# Recognition of a Nitrospirota HEAT repeat protein by a minibinder

Target, a HEAT repeat domain-containing protein from Nitrospirota (possibly one domain of it): MLENNEYHIDGLESVVPALKELLATTLQRALGDKQHRIRGMAASHLGALQDLSAVPLLVKALDDDHAYVRACAALGLGRLRATEARERLKAAMEHDWDQTVRSRAREALERMRS

Starting minibinder, 69 residues: MSDEEKQEILVRAVKELLKGFDEMSEEERRERLRELFRIFFRVMGLEGLDVPETAELMIDTYLEKLNSR

Folding the sequences together gives this model.
């Protein structure tokens, strides 16, 4: 039992949830980073983290200027099975000029059907 | 690794790395948080995030929350 919370983490029994929440917050902020590598890393891992609150941000990332970020956003949305993004993913699959973006959008749509 | 094992490892890491956090210098606080977050990434199977940039972003986020009273 912590008498003075020397560790600055909300109770030791909640360490994993607290760290996951901190990571989710960090990655959501990273979606606005200047470097496309950081934005893409964040988008793919928000999906891996199963952070459903990120869906609106990942949908916005489907419009990112950089193809890498758009591809990572599609991957993240597929991992989240974010059916609200279905129409945006269909548009990317059919119209994005980058082959990887089209492929990731197709894969995301396939994951949503199961 | 079971969820219980993950919790035990991370609780131990918090107790060892962050004991006396308020008495640490800013440089030591950041180093201890860096080590904690990298352990977290590995324990959770998030090795793609185990890069310096991600740990630094988490440290910044954590310290901003502490300073936002």
């Amino acid at each position: 039992m912590l008498e003075n919370n020397e560790y600055h983490i909300d109770g030791l029994e909640s360490v994993v949830p607290a760290l996951k929440e901190l990571l989710a917050t960090t990655l959501q902020r990273a979606l606005g980073d200047k470097q496309h590598r950081i934005r893409g890393m964040a988008a793919s891992h928000l999906g891996a983290l199963q952070d459903l609150s990120a869906v609106p941000l990942l949908v916005k990332a489907l419009d990112d200027d950089h193809a890498y970020v758009r591809a990572c956003a599609a991957l993240g949305l597929g991992r989240l099975r974010a059916t609200e993004a279905r129409e945006r993913l269909k548009a990317a699959m059919e119209h994005d000029w980058d082959q990887t973006v089209r492929s990731r959008a197709r894969e995301a749509l396939e994951r949503m059907r199961s | 690794m079971s969820d219980e094992e993950k919790q035990e490892i991370l609780v131990r890491a918090v107790k060892e790395l962050l004991k006396g956090f308020d008495e640490m210098s800013e440089e030591e606080r950041r180093e201890r948080l860096r080590e904690l977050f990298r352990i977290f990434f590995r324990v959770m199977g998030l090795e793609g995030l185990d890069v310096p940039e991600t740990a630094e972003l988490m440290i910044d986020t954590y310290l901003e929350k502490l300073n936002s009273r």

The site centred on a helical stretch of the target, where hydrophobic V15, V16, L19, L22 and L23 led to polar T26 and R29. R37, I38 and H45 lay along one side, and three binder helices and their loops covered this surface.

Nothing was measured: all structures and binding effects are computational predictions. Each variant was built on the baseline, the best design up to that point.

## Q to V at position 7, L to Q at position 57

Predicted binding went down sharply, leaving no reliable pose. In helix 1, Q7 had hydrogen-bonded to the backbone of target L12 and E13, which valine's side chain cannot do. In helix 3, L57 had grazed target T26, A30 and I38, where glutamine may have been too polar. Either mutation could have been responsible.

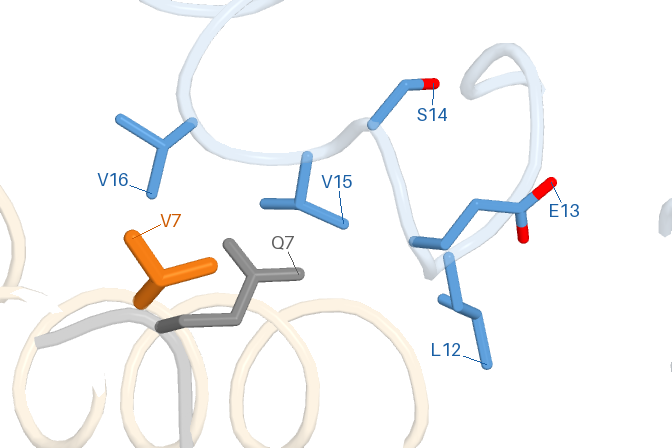
Q to V at position 7, overlaid on the earlier pose near target L12 to V16, with the old side chain gray, the new orange and target residues blue. Throughout, dashed lines are the polar contacts of just the one model drawn; the description keeps to bonds found in a majority of the models.

## F to K at position 41, E to I at position 53

In terms of predicted binding, this pair was a large step backward, with no dependable pose. F41 in helix 2 had rested on target L23, and E53 in helix 3 had formed a salt bridge with target R37. Adding a charge at a hydrophobic contact and removing one from an ion pair were both plausible causes.

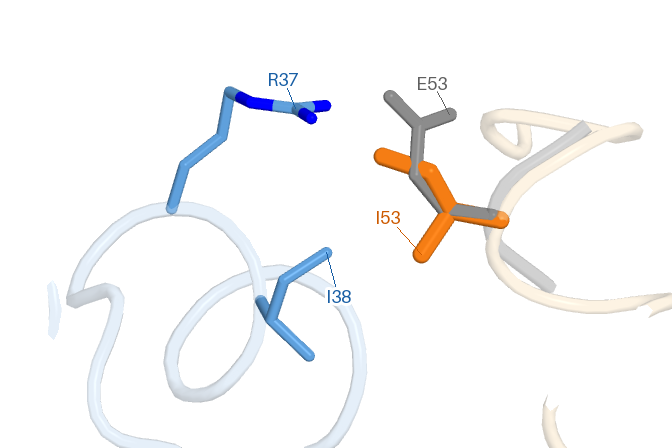
E to I at position 53, overlaid on the earlier pose beside target R37 and I38.

## F to Y at position 40, T to D at position 61

The model expected binding to fall steeply and could not place this variant confidently. F40 in helix 2 had lain against target L19, K20 and L23, and T61 in helix 3 had touched target L22 and hydrogen-bonded to T26 and R29. Burying a new hydroxyl or carboxylate near those leucines may have been costly.

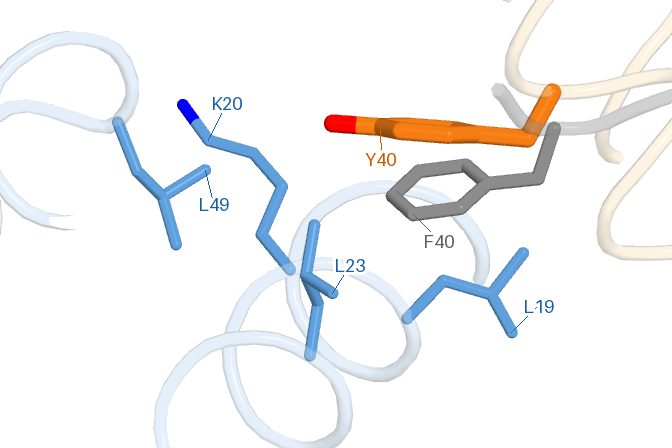
F to Y at position 40, overlaid on the earlier pose near target L19, K20, L23 and L49.

## G to N at position 20, M to F at position 58

Binding was predicted to go far down, and the pose became uncertain. Loop residue G20 had only brushed target E6, whereas M58 in helix 3 had fitted against target L22, L23 and T26. A rigid ring may not have fitted there, though losing glycine could also have strained the loop.

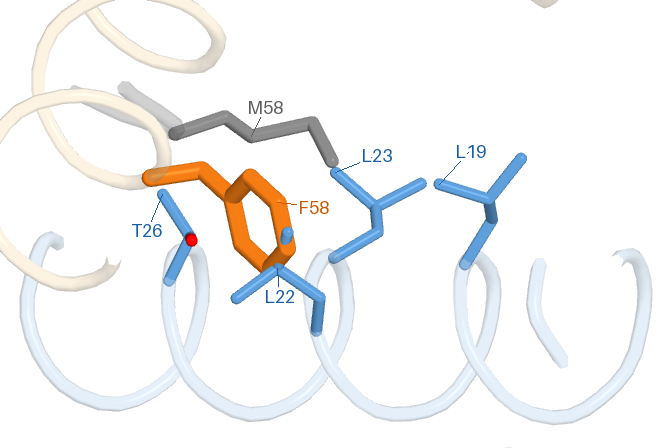
M to F at position 58, overlaid on the earlier pose among target L19, L22, L23 and T26.

## F to H at position 21, L to H at position 49

For predicted binding, this variant was a step backward from the baseline. Both positions lay in loops, where F21 had met target H8 and binder L49 had met target L23 and H45. Neither histidine kept a steady contact, suggesting that a polar ring was a poor replacement for hydrophobic packing.

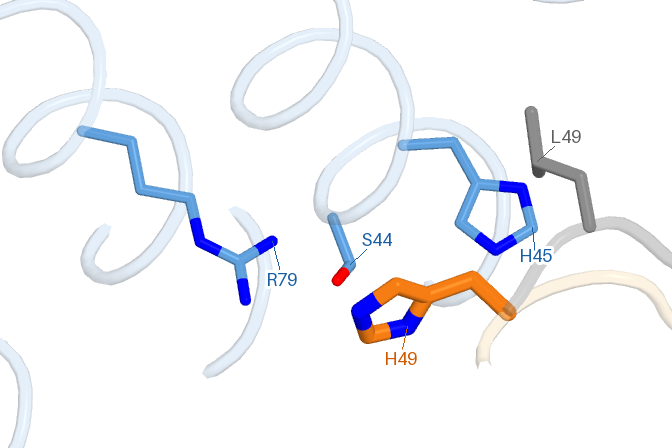
L to H at position 49 near target S44, H45 and R79, with the old binder overlaid on the new pose.

## G to L at position 48, T to N at position 61

Here the model expected binding to rise, and the variant became the baseline. N61 kept threonine's contact with target L22 and its hydrogen bonds to T26 and R29, adding a bond to T25 and packing against R29. Its amide, both donor and acceptor, seemed well matched to this polar patch. Loop residue L48 only skimmed target H45 and R79, but a contribution from it could not be excluded.

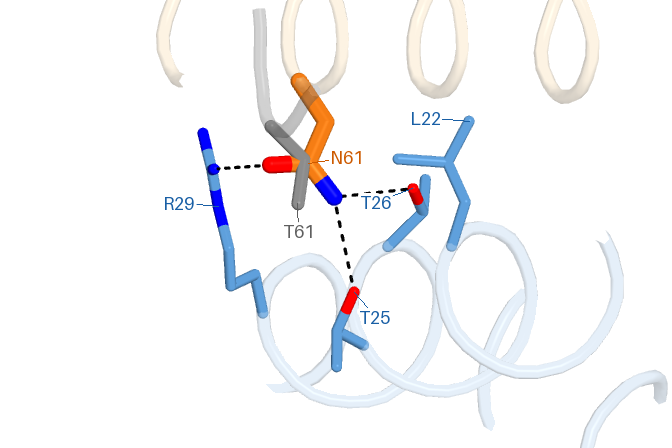
T to N at position 61 beside target L22, T25, T26 and R29.

## E to K at position 53, M to R at position 58

Computed binding went down heavily, and no trustworthy pose emerged. Lysine put a positive charge where E53 had paired with target R37, and arginine put another where M58 had met target L22 and L23. Repulsion and charge burial were both likely penalties.

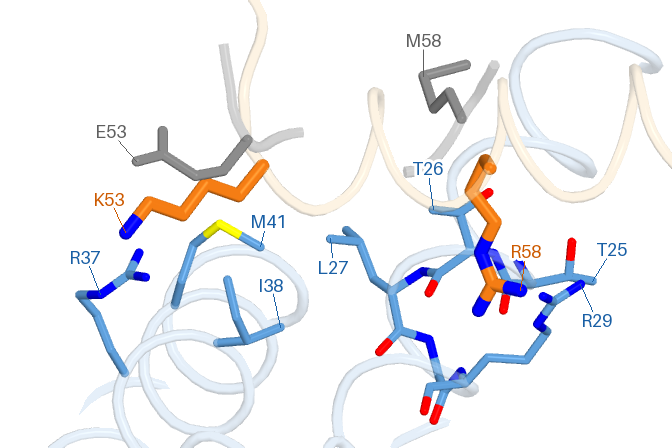
M to R at position 58 and E to K at position 53, overlaid on the earlier pose near target T25 to R29, R37, I38 and M41.

## L to I at position 10, K to T at position 65

This pair was neither a gain nor a loss in predicted binding, so the baseline stood. In helix 1, I10 settled against target V15, where leucine had loosely touched V15, V16 and L19. In helix 3, T65 gave up lysine's faint contacts with target L22 and T25. Binder Q7 also lost backbone hydrogen bonds, apparently at little net cost.

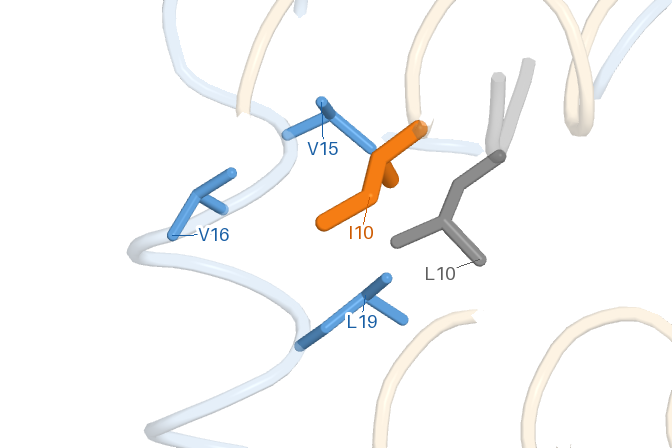
L to I at position 10 near target V15, V16 and L19.

## N to V at position 61, Y to K at position 62

For these helix 3 mutations, the model expected binding to fall. V61 lay against target L22, T26 and R29 but lacked asparagine's hydrogen bonds. K62 kept tyrosine's contact with target L22 and reached the backbone of H8. That new bond may not have offset the lost polar network and aromatic ring.

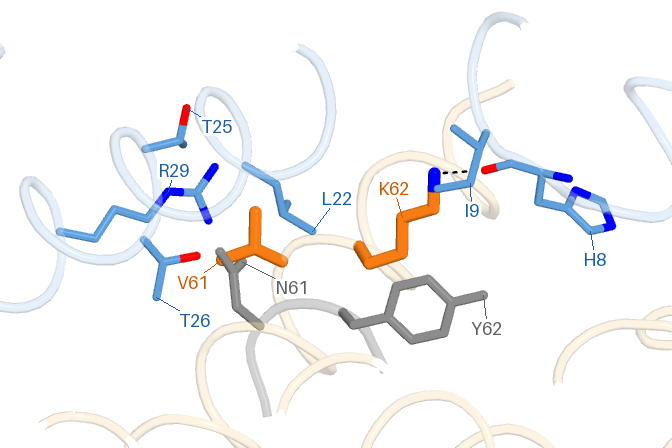
N to V at position 61 and Y to K at position 62 near target H8, I9, L22, T25, T26 and R29.

## L to K at position 46, E to D at position 64

Predicted binding dropped sharply, with no convincing pose. Loop residue L46 had rested on the target's L49, a hydrophobic contact that lysine probably suited poorly. In helix 3, aspartate shortened the side chain that had formed a salt bridge with target R29. This variant could not separate the two effects.

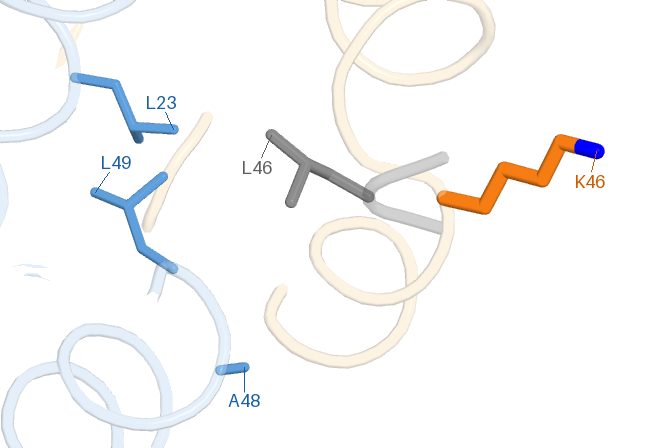
L to K at position 46, overlaid on the earlier pose near target L23, A48 and L49.

## Q to R at position 7, E to R at position 8

In terms of predicted binding, this helix 1 pair was level with the baseline and was not kept. R7 stayed against target V16 but lost glutamine's backbone hydrogen bonds, suggesting that they were dispensable. Position 8 had no lasting target contact with either charge.

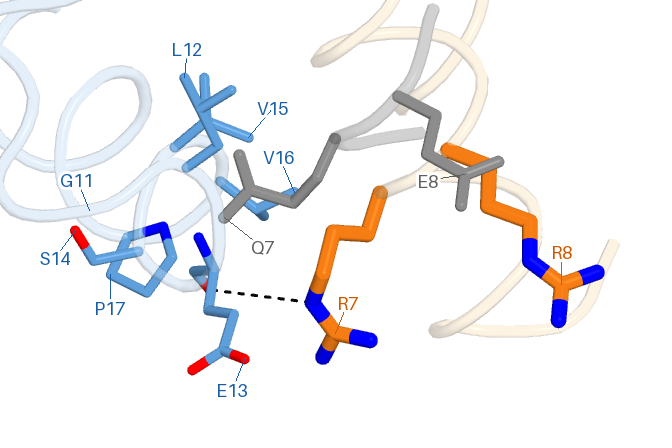
Q to R at position 7 and E to R at position 8 near target G11 to P17.

## T to I at position 54, L to M at position 57

With these helix 3 mutations, binding was expected to rise, and both entered the baseline. M57 packed against target T26, R29 and A30, where leucine had made only glancing contacts. I54 traded threonine's hydrogen bond to target H45 for light contact with T26, L27, A30 and I38. Binder L49 also gained target L27, and binder K65 firmed up against target L22. Broader packing probably explained the gain, though neither mutation was tested alone.

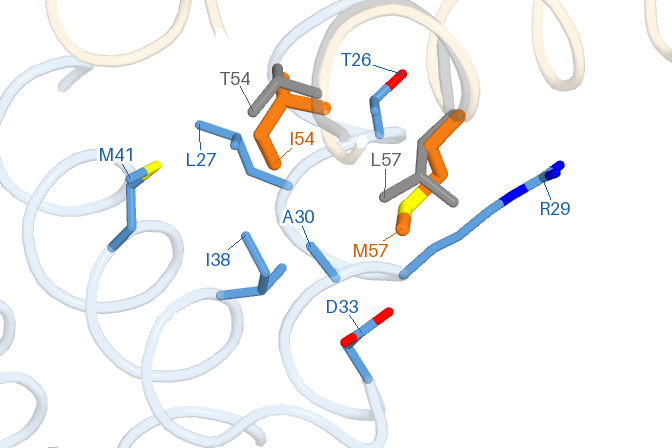
L to M at position 57 and T to I at position 54 near target T26, L27, R29, A30, D33, I38 and M41, with the old binder overlaid on the new pose.

## F to M at position 37, M to A at position 44

Binding was predicted to go down with this helix 2 pair. F37 had covered target L19 and L22, but methionine merely grazed L19. A44 lost methionine's contacts with target V16 and K20, and binder L49 lost its packing as L48 moved in. The smaller side chains likely left the hydrophobic surface underfilled.

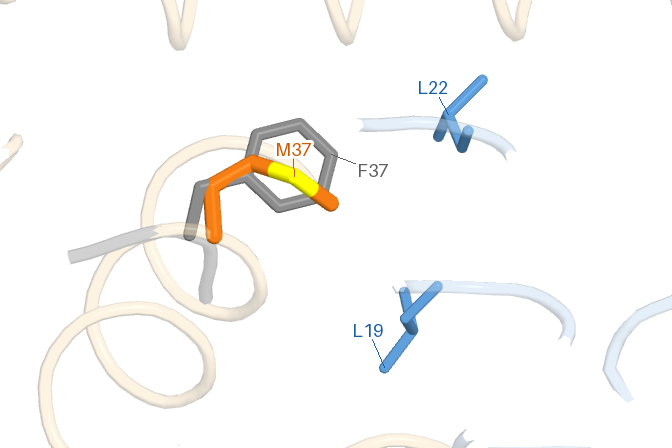
F to M at position 37 beside target L19 and L22.

## L to Q at position 48, L to S at position 49

These loop mutations were a step backward in modelled binding. L48 had lightly touched target M41 and H45, and binder L49 had lain against target L23, L27 and H45. Neither polar replacement held a steady contact. Binder D50 and I54 gained packing, but apparently too little to compensate.

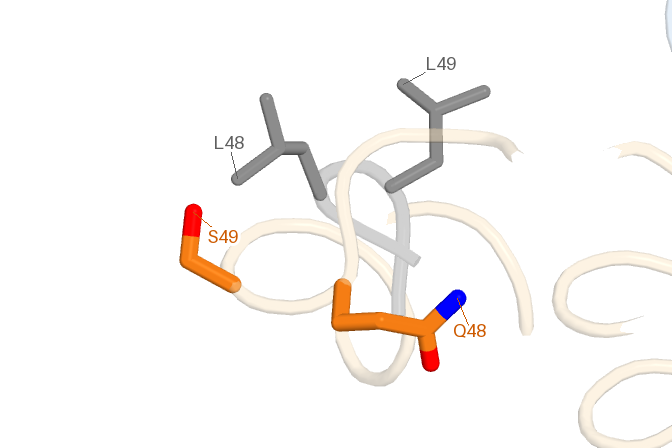
L to S at position 49 and L to Q at position 48, with the old binder overlaid on the new pose.

## Q to N at position 7, L to I at position 18

The model expected binding to hold, and the baseline remained. In helix 1, Q7 had bonded to the backbone of target V16, and N7 added hydrogen bonds to E13, S14 and V15. Position 18 swapped a faint contact with target L2 for one with D10. The contacts did not explain why the extra bonds brought no benefit.

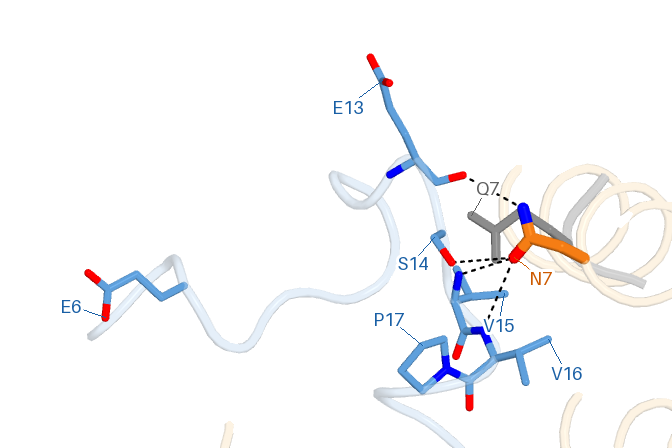
Q to N at position 7 near target E6 and E13 to P17.

## E to W at position 53, E to D at position 64

Computed binding went down. W53 lay against target I38 and M41 but gave up the salt bridge to R37, while binder M57 lost contact with target T26 and R29. D64 still paired with target R29, making position 53 the likelier cause.

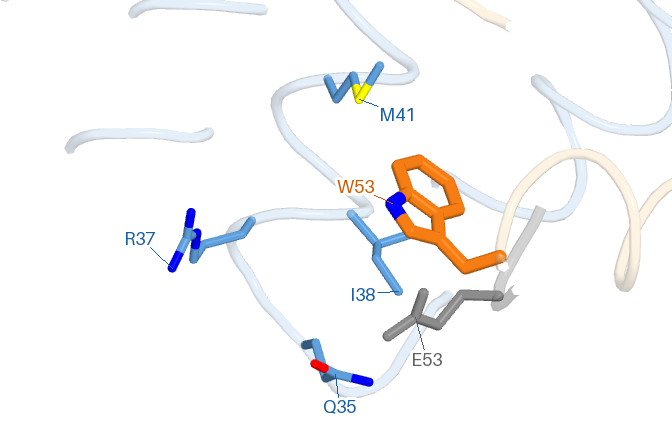
E to W at position 53 near target Q35, R37, I38 and M41.

## V to W at position 51, M to V at position 58

In terms of predicted binding, this variant fell behind the baseline. In the loop, W51 extended valine's contact with target M41 to R37 and I38. The shorter V58 kept target L22 and T26 but lost L23, as did binder L49. Weaker coverage of that leucine may have outweighed the new contacts.

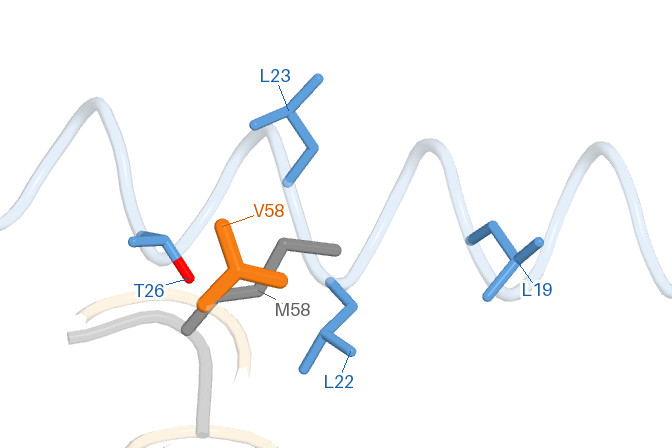
M to V at position 58 among target L19, L22, L23 and T26.

## What this target wants from a binder

The best design combined G to L at position 48, T to I at position 54, L to M at position 57 and T to N at position 61. It had a confidently modelled interface and far better predicted binding than the start.

Final sequence: MSDEEKQEILVRAVKELLKGFDEMSEEERRERLRELFRIFFRVMGLELLDVPEIAEMMIDNYLEKLNSR

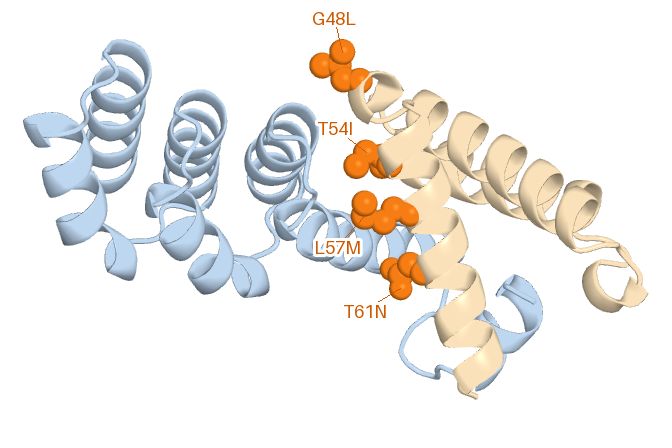
The final complex, with the target pale blue, the binder pale orange and side chains that differ from the start as orange spheres.

Because mutations came in pairs, individual preferences remained inferences. The predictions favored hydrophobic cover for target V16, L19, L22, L23 and L27, supplied by binder F37, F40, F41, M44, L49 and M58. Long, flexible methionine suited position 58, and also position 57 against target T26 and A30, alongside I54.

Around that centre, they favored a neutral hydrogen-bonding amide at position 61, facing target T25, T26 and R29, and acids at positions 53 and 64, facing target R37 and R29. Helix 1 was more tolerant, accepting either arginine or asparagine at position 7 with little predicted change.

The predictions argued against charged or polar replacements at the hydrophobic contacts, shrinking the side chains that covered the target's leucines, a ring at position 58, and giving up the acid at position 53.